# Mutating a minibinder against a PqqD family protein

Target, a PqqD family protein from the Bacteroidota/Chlorobiota group: MEMFKKKNIYEGLNLLDLKPVRTFEFVIQDDYKVTLLIPKFRDKILGKYLQPIIKKKFFKVKLDTLGSFVWLNCDGQTTVRELAEKLKKQFGDAAEPADERVARFIQQLYRGDCITFNI

Starting design, a 90-residue minibinder: QTSKELIKKALKLFKEFLKKNNLNPLEFSNFFFIPADDDNSIELKFSFGDDFKITIEVDVEDGKSGSALDLVLLMRIAMRFAEAPVKKEQ

Predicted structure:
Amino acid sequence: MEMFKKKNIYEGLNLLDLKPVRTFEFVIQDDYKVTLLIPKFRDKILGKYLQPIIKKKFFKVKLDTLGSFVWLNCDGQTTVRELAEKLKKQFGDAAEPADERVARFIQQLYRGDCITFNI
Amino acid sequence: QTSKELIKKALKLFKEFLKKNNLNPLEFSNFFFIPADDDNSIELKFSFGDDFKITIEVDVEDGKSGSALDLVLLMRIAMRFAEAPVKKEQ
């Protein structure tokens, strides 16, 4: 059973031309790394009945330095190609191969519901 | 309750989750449950190859019915992030 698979409604489009937009709240830590706040319950009906019982509503998902930079630039106005260019400009050889790495990370964020795309 | 007990519980749930979903445990050898400095938390550390590292912190509260549920929900979220390096046809 493929219960954790997510439909890719952008299939057939070039990922590098899509503009990722953040869908979850986050905090910027003192070391400038991002921590995502991912709700434990995504169902509106189930979440409504369970929220009063659950003391902490979120999982904290910590991103490393490169992932934090990419996340912060997922503003719905920057293509994945531009994200890779920005990452390479900021971090040089440490980001290479930037296009591939950013594209894979964006796909991971999409699969985790952390982003969607502006068309 | 000790960090060792929390880690044992998390590992048991992780193994049960993999079995239930017919997932190969060898493809998840880079998943680690690590005690946090907080005595009510554990970290699930994992990576997708050598690219951007993701660490998920799970608060495991003693005496709360949500501890096992939190780990199951964490596993579901972590598996969605990891799907690109692991693909199984059922």
């Amino acid at each position: 059973m493929e219960m954790f698979k997510k439909k890719n409604i952008y299939e057939g489009l070039n990922l590098l031309d899509l503009k990722p937009v953040r869908t979850f709240e986050f905090v910027i830590q003192d070391d400038y790394k991002v921590t995502l706040l991912i709700p434990k319950f995504r169902d509106k009906i189930l979440g409504k009945y369970l929220q009063p019982i659950i003391k902490k509503k979120f999982f904290k998902v910590k991103l490393d330095t490169l992932g934090s930079f990419v996340w912060l630039n997922c503003d719905g106005q920057t293509t994945v190609r531009e994200l890779a260019e920005k990452l390479k400009k900021q971090f040089g050889d440490a980001a290479e191969p930037a296009d591939e790495r950013v594209a894979r990370f964006i796909q991971q964020l999409y699969r985790g519901d952390c982003i969607t795309f502006n068309i | 309750q000790t960090s060792k007990e929390l880690i044992k519980k998390a590992l048991k749930l992780f193994k049960e989750f993999l079995k239930k979903n017919n997932l190969n445990p060898l493809e998840f050898s880079n998943f680690f449950f690590i005690p946090a400095d907080d005595d009510n938390s554990i970290e699930l550390k994992f990576s997708f190859g050598d690219d951007f590292k993701i660490t998920i912190e799970v608060d495991v509260e003693d005496g709360k019915s949500g501890s096992a549920l939190d780990l199951v929900l964490l596993m579901r979220i972590a598996m969605r992030f990891a799907e690109a390096p692991v693909k199984k046809e059922q």

The binder's strand 3 pairs with a target strand through backbone hydrogen bonds at K60 and K62. At one end of that pairing, binder F52 sits in a pocket formed by target L66, G67, V70, L87, R101, V102 and F105. The binder's helix 2 covers a neighbouring target surface that includes I38, K40, F41, F59 and R111 to C114.

All structures and binding outcomes here are computed predictions, not assay results.

## 1. D51E

D51E ranks worse than the starting design. On strand 3, D51 forms salt bridges with target R101 and R104, whereas the mutant has no reliable pose. Glutamate keeps the charge but adds a methylene, so this site probably depends on reach as well as charge.

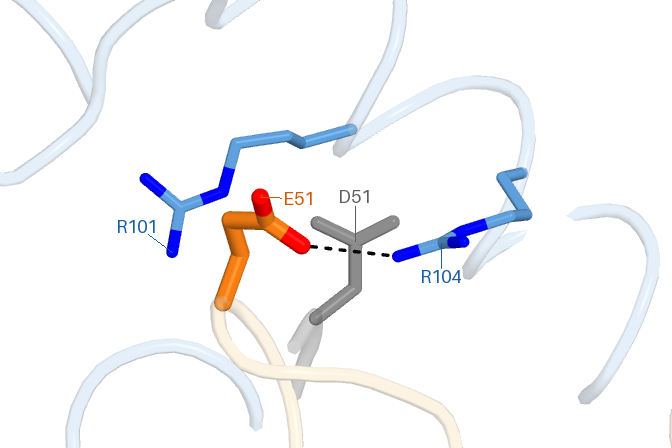
D51E beside target R101 and R104, with the old side chain gray, the new one orange and target residues blue. Throughout, dashed lines are the polar contacts of just the one model drawn; only those that persist from model to model count as bonds in the text.

## 2. E43L, F52K, R76M

E43L, F52K and R76M together rank worse. Originally E43 on strand 2 grazes target K62, F52 fills the pocket, and R76 on helix 2 rests on target F4. The mutant cannot be placed confidently. Lysine in a largely hydrophobic pocket edged by arginine is a plausible cause, though it is not tested alone.

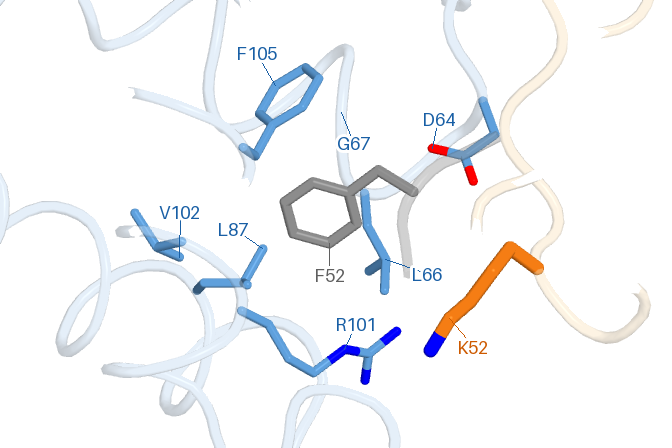
F52K overlaid on the earlier pose, near target L66, L87, R101 and F105.

## 3. D50Y, E83I

With D50Y and E83I, the design ranks better and becomes the running best. Loop residue D50 only brushes target R101, while Y50 makes a backbone hydrogen bond to it. On helix 2, E83 lies against target K5 and R111; I83 lies against Q107, Q108 and R111, whose aliphatic portions may suit isoleucine. Binder F48 loses target Q108. Either mutation could supply the gain, and both carry forward.

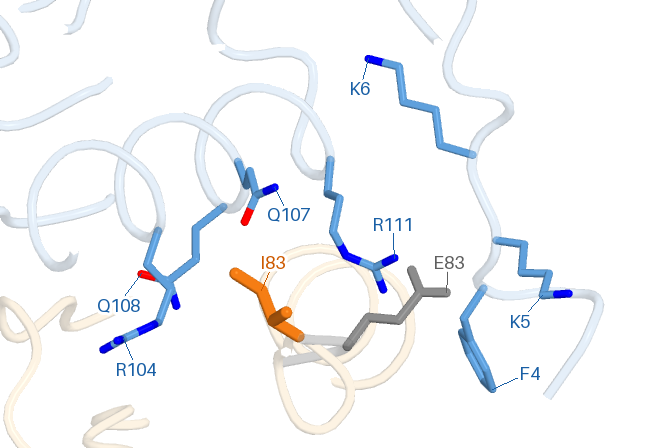
E83I among target K5, Q107, Q108 and R111.

## 4. I77M, A82D

This helix 2 pair, I77M and A82D, ranks worse than the running best. M77 keeps isoleucine's contact with target F59 and adds I38. However, D82 lacks the backbone hydrogen bond A82 makes to target R111, and binder R80 loses its bond to the R111 backbone. Those losses may outweigh the added packing.

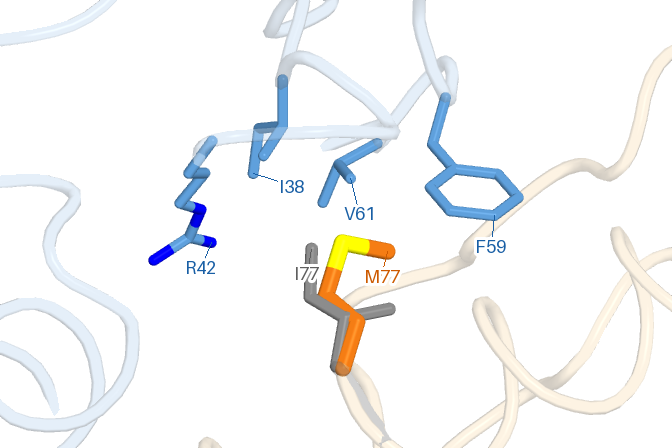
I77M near target I38, F59 and V61.

## 5. F52P, L73Q

The design ranks far worse with F52P and L73Q. Beforehand, F52 occupies the pocket and L73 on helix 2 lies against target F41 and F59; afterwards, no dependable pose emerges. Proline removes the aromatic ring and restricts the strand's backbone, while glutamine makes a hydrophobic contact polar. This step cannot separate the two effects.

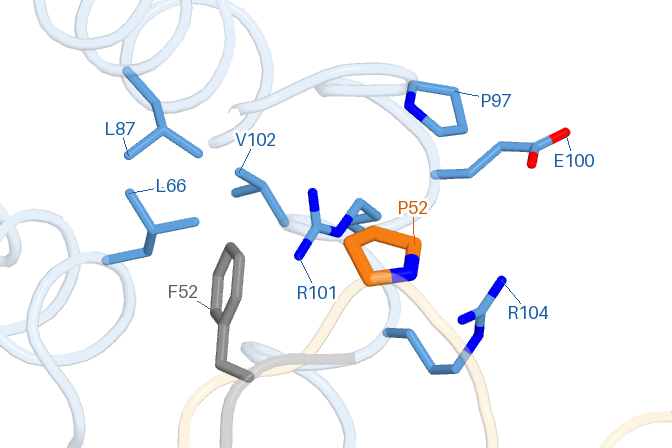
F52P overlaid on the earlier pose, near target L66, L87, R101 and V102.

## 6. D59I, R80D, A82I

Combining D59I, R80D and A82I ranks worse. On helix 2, R80 forms a salt bridge with target D113 and hydrogen-bonds to the R111 backbone, despite positive K6 and R42 nearby. D80 gives up both side-chain interactions for a salt bridge with R42, apparently a poor trade. I82 also loses the backbone bond to target R111. Binder position 59 has no lasting contact either way.

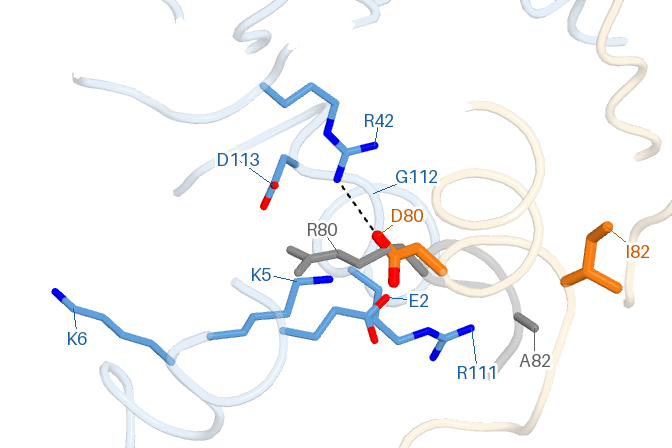
R80D and A82I near target K6, R42, R111 and D113.

## 7. E61H, L73W, F81I

E61H with L73W and F81I ranks worse. The pose shifts: W73 touches target K40, F41 and R42 but leaves F59. On helix 2, I81 keeps target C114 but loses phenylalanine's packing on I38, Q108 and G112. Loop position 61 makes no steady contact. Extra bulk at 73 and reduced bulk at 81 may both spoil the helix's fit.

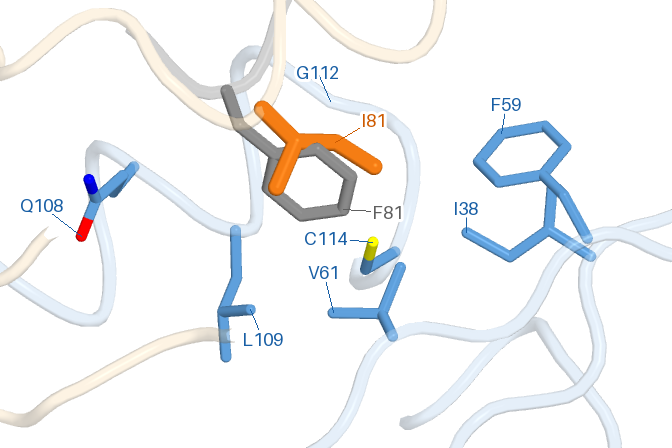
F81I among target I38, Q108, G112 and C114.

## 8. D51V, I56M

Two strand 3 mutations, D51V and I56M, rank far worse. In the running best, D51 pairs with target R104 and I56 packs against target F59 and V61. The mutant's placement is uncertain. Valine cannot form the salt bridge and methionine lacks isoleucine's strand-favoring branch, so both could contribute.

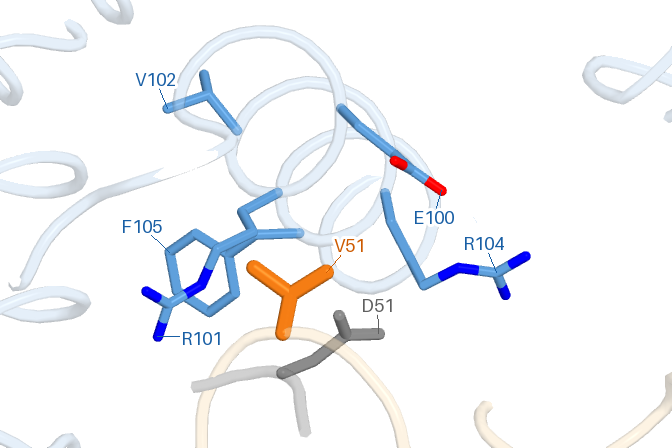
D51V near target R101, R104 and F105.

## 9. R76I

On its own, R76I ranks worse. R76 has no persistent target contact in the running best, while I76 packs against target F4. Elsewhere, binder F48 and F81 gain packing on target Q108 and L109, and binder Y50 loses its backbone bond to target R101. The contacts offer no clear explanation, but added hydrophobic contact evidently does not guarantee a better rank.

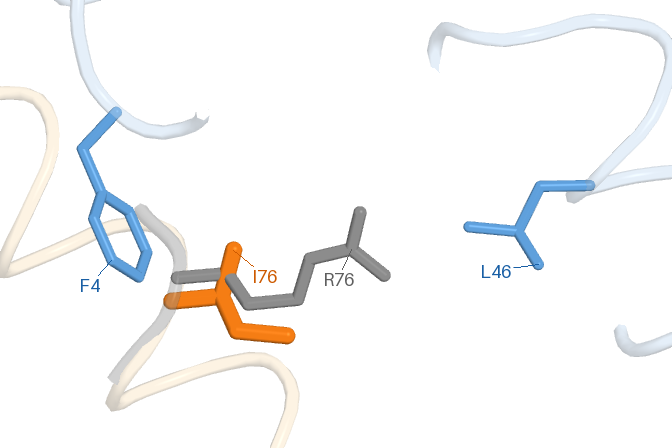
R76I beside target F4 and L46.

## 10. D59Q, R80Y

D59Q plus R80Y ranks worse. Q59 on strand 3 gains a hydrogen bond to target K56. Y80, though, only skims target M3, R42, R111 and G112, losing arginine's bonds to R111 and D113. A neutral ring cannot replace that salt bridge, which may explain the drop.

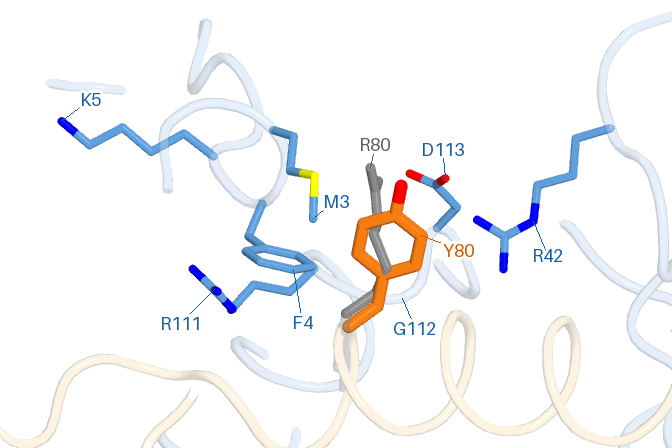
R80Y near target R42, R111, G112 and D113.

## 11. D70M, R80E

The rank is far worse for D70M with R80E. These helix 2 mutations remove the partners of target K40 and D113, respectively, and the complex cannot be modelled with confidence. Losing both salt bridges, with a possible repulsion between E80 and target D113, could unseat the helix.

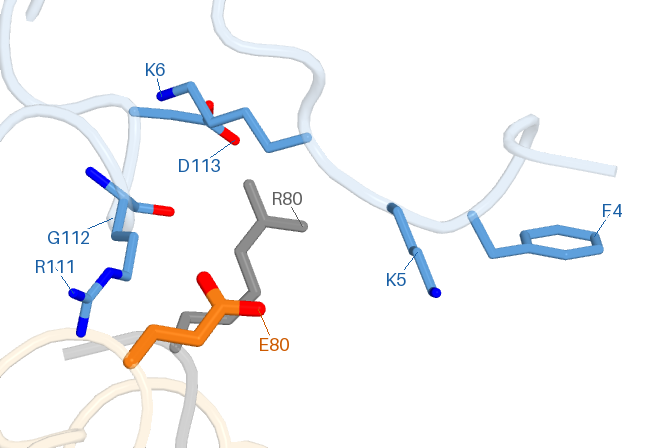
R80E overlaid near target K6, R111 and D113.

## 12. A84G

A84G ranks better and carries forward into the running best. A84, in the loop after helix 2, makes no steady target contact, and G84 just grazes target R111. Binder F81 gains target L109, while binder F17 and M79 lose target F4 and binder I54 loses F105. These contacts do not explain the gain; glycine's backbone freedom may help the helix end settle.

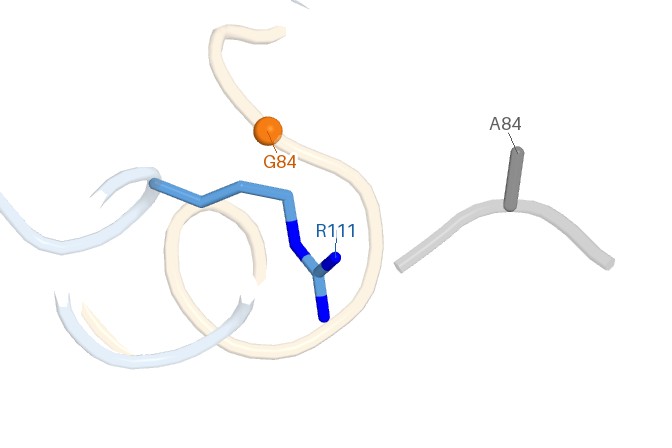
A84G beside target R111, with the old binder overlaid on the new pose.

## 13. I56A, L69T

Together, I56A and L69T rank far worse. I56 packs against target F59 and V61, but A56 scarcely reaches K60 and V61. On helix 2, T69 loses leucine's contact with target F41. The salt bridge from binder E57 to target K62 also disappears. Both smaller side chains probably leave hydrophobic target surface poorly covered.

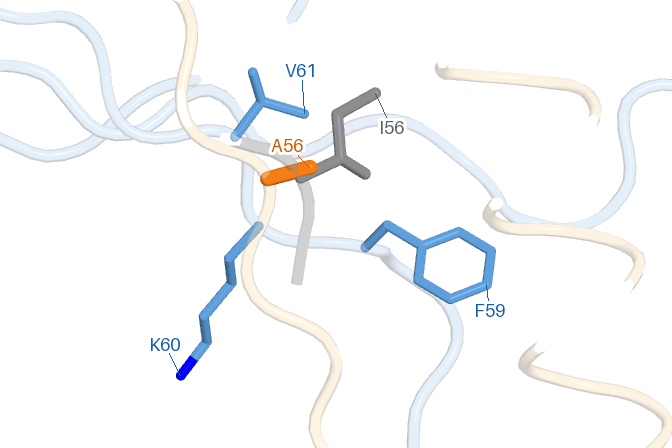
I56A beside target F59, K60 and V61.

## 14. F46I, L73Q

F46I and L73Q rank better, and both enter the running best. Q73 retains leucine's packing on target F41 and F59 and adds a hydrogen bond to the target K40 backbone, a role suited to its aliphatic stem and polar tip. Position 46 on strand 2 has no steady target contact, but could act through the fold. Since L73Q is tolerated here, F52P becomes the likelier cause in step 5.

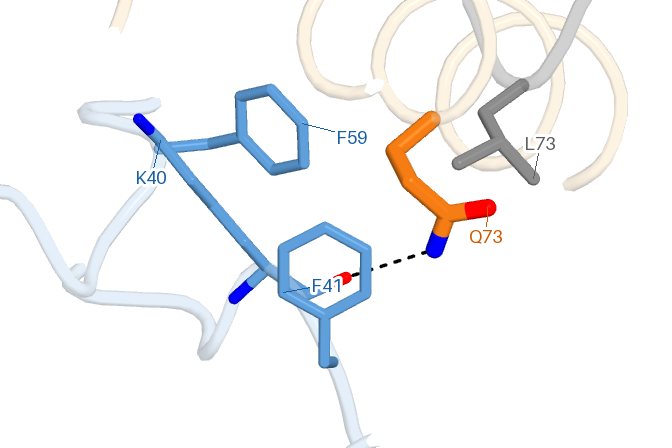
L73Q beside target K40, F41 and F59.

## 15. N21Y, D59H, I77L

With N21Y, D59H and I77L, the design ranks far worse. In this running best, D59 forms a salt bridge with target K56 and a backbone bond to target K40; H59 only brushes K56. L77 packs on target I38 and F59 just as I77 does, and position 21 on helix 1 makes no steady contact. Losing the acid at 59 is the most visible liability.

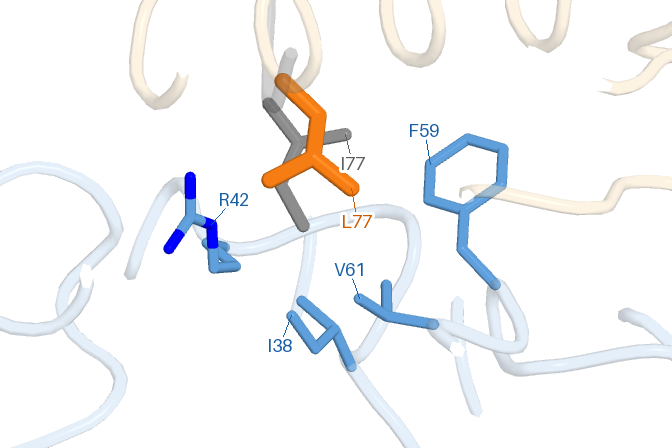
I77L near target I38, F59 and V61.

## 16. F52P, I77L

Pairing F52P with I77L ranks far worse. P52 still touches target L66, G67, R101 and F105 but does not reach V70 and L87 as phenylalanine does. L77 preserves its predecessor's contacts. Along strand 3, binder I56 loses target F59 and binder D59 loses target K40. An underfilled pocket and a disturbed strand are likely causes.

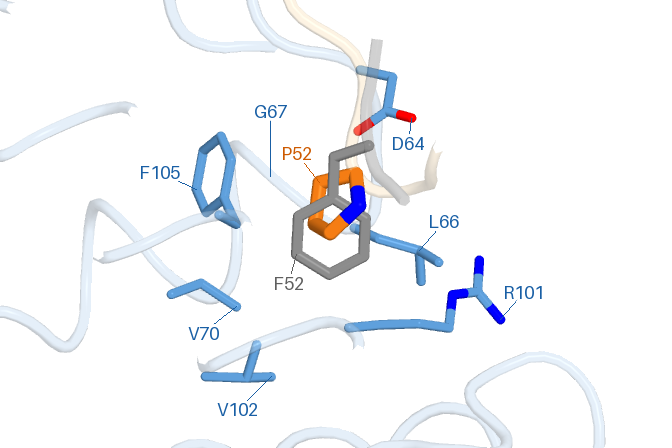
F52P among target L66, G67, V70, R101 and F105.

## 17. K9I, N21Y, I77L

K9I, N21Y and I77L rank better, and all three join the running best. Neither helix 1 position contacts the target steadily, before or after. L77 keeps target F59 but loses I38, and binder D51 gains a salt bridge with target R101. Step 15 differs only in carrying D59H instead of K9I, so D59H hurts, K9I helps, or both. The contacts show no direct role for I9.

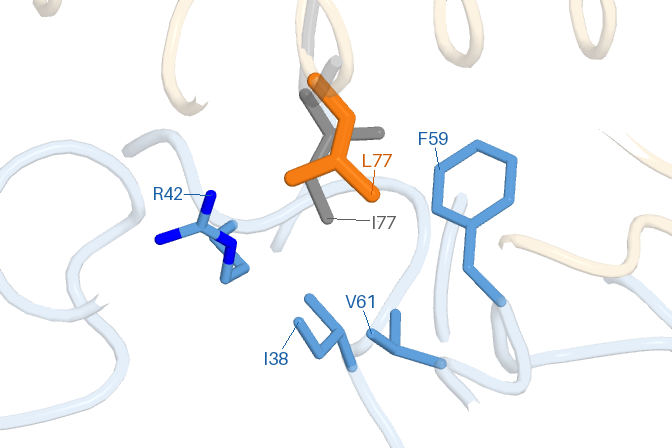
I77L beside target I38, R42 and F59.

## 18. F17I, L74A, R80K

The combination of F17I, L74A and R80K ranks worse. K80 keeps the salt bridge with target D113 and touches G112, but loses arginine's hydrogen bond to the R111 backbone. A74 on helix 2 still meets target F59, with a smaller side chain. Position 17 on helix 1 has no steady contact. Charge alone may be insufficient at 80, though the other mutations could also account for the drop.

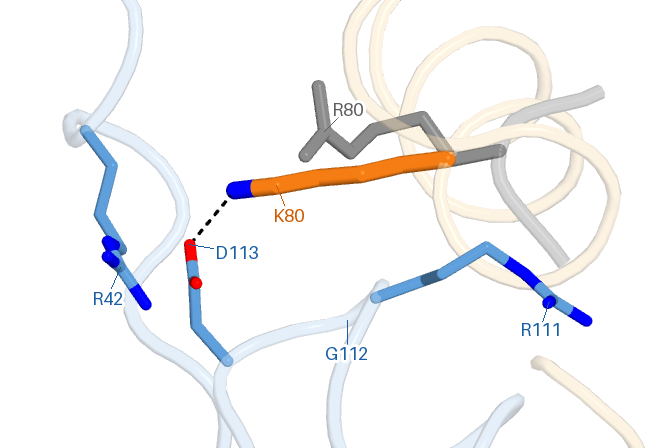
R80K near target R42, R111, G112 and D113.

## 19. S29E, P85A

Two loop mutations, S29E and P85A, rank far worse. P85 rests on target K5, whereas A85 rests on Q108, and binder F81 loses its backbone bond to target R111. Position 29 has no lasting target contact in either form. Proline may hold the tail in place, although these contacts hardly explain so large a drop.

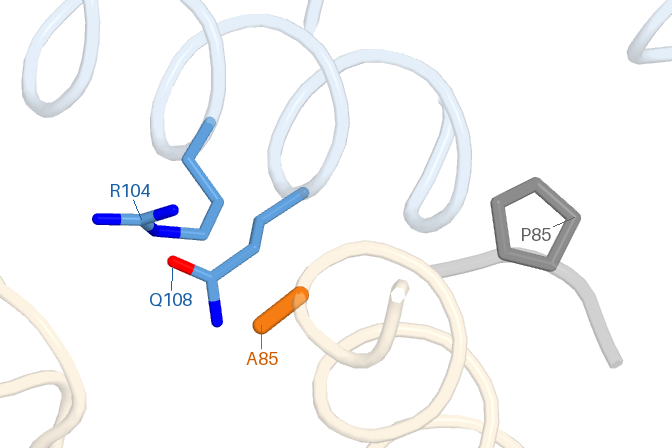
P85A near target R104 and Q108, with the old binder overlaid on the new pose.

## The final design

The overall best comes from step 17 and carries K9I, N21Y, F46I, D50Y, L73Q, I77L, E83I and A84G. It ranks far better than the start, and its predicted interface is confident.

Final sequence: QTSKELIKIALKLFKEFLKKYNLNPLEFSNFFFIPADDDNSIELKISFGYDFKITIEVDVEDGKSGSALDLVQLMRLAMRFAIGPVKKEQ

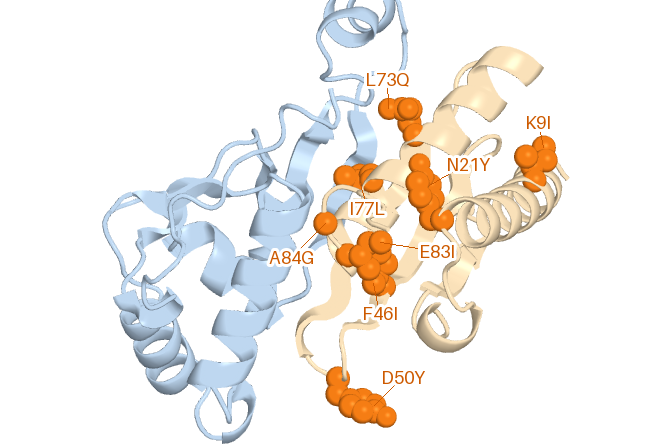
The final complex, with the target pale blue, the binder pale orange and side chains that differ from the start as orange spheres.

## What this target wants

The predictions favor a binder strand paired with target K60 and K62, with an aromatic F52 in the pocket by target L66, V70 and F105, and a branched hydrophobic I56 against target F59 and V61. Acidic binder residues meet the positive rim: D51 with R101 and R104, E43 and E57 with K62, D59 with K56, and D70 with K40.

On binder helix 2, they favor hydrophobic L69, L74 and L77 over target F41 and F59, with Q73 adding a bond to the K40 backbone. Binder R80 links target D113 and the R111 backbone, and aromatic F81 covers target G112 and C114. Glycine is favored at binder position 84, and proline is best retained at 85.

The predictions argue against lengthening or neutralizing binder D51, putting lysine or proline at 52, shrinking 56, 69 or 81, replacing D59 or R80, and putting isoleucine at 76. Only D51E, R76I and A84G are tested alone, so the other preferences are inferences from combined mutations and modelled contacts.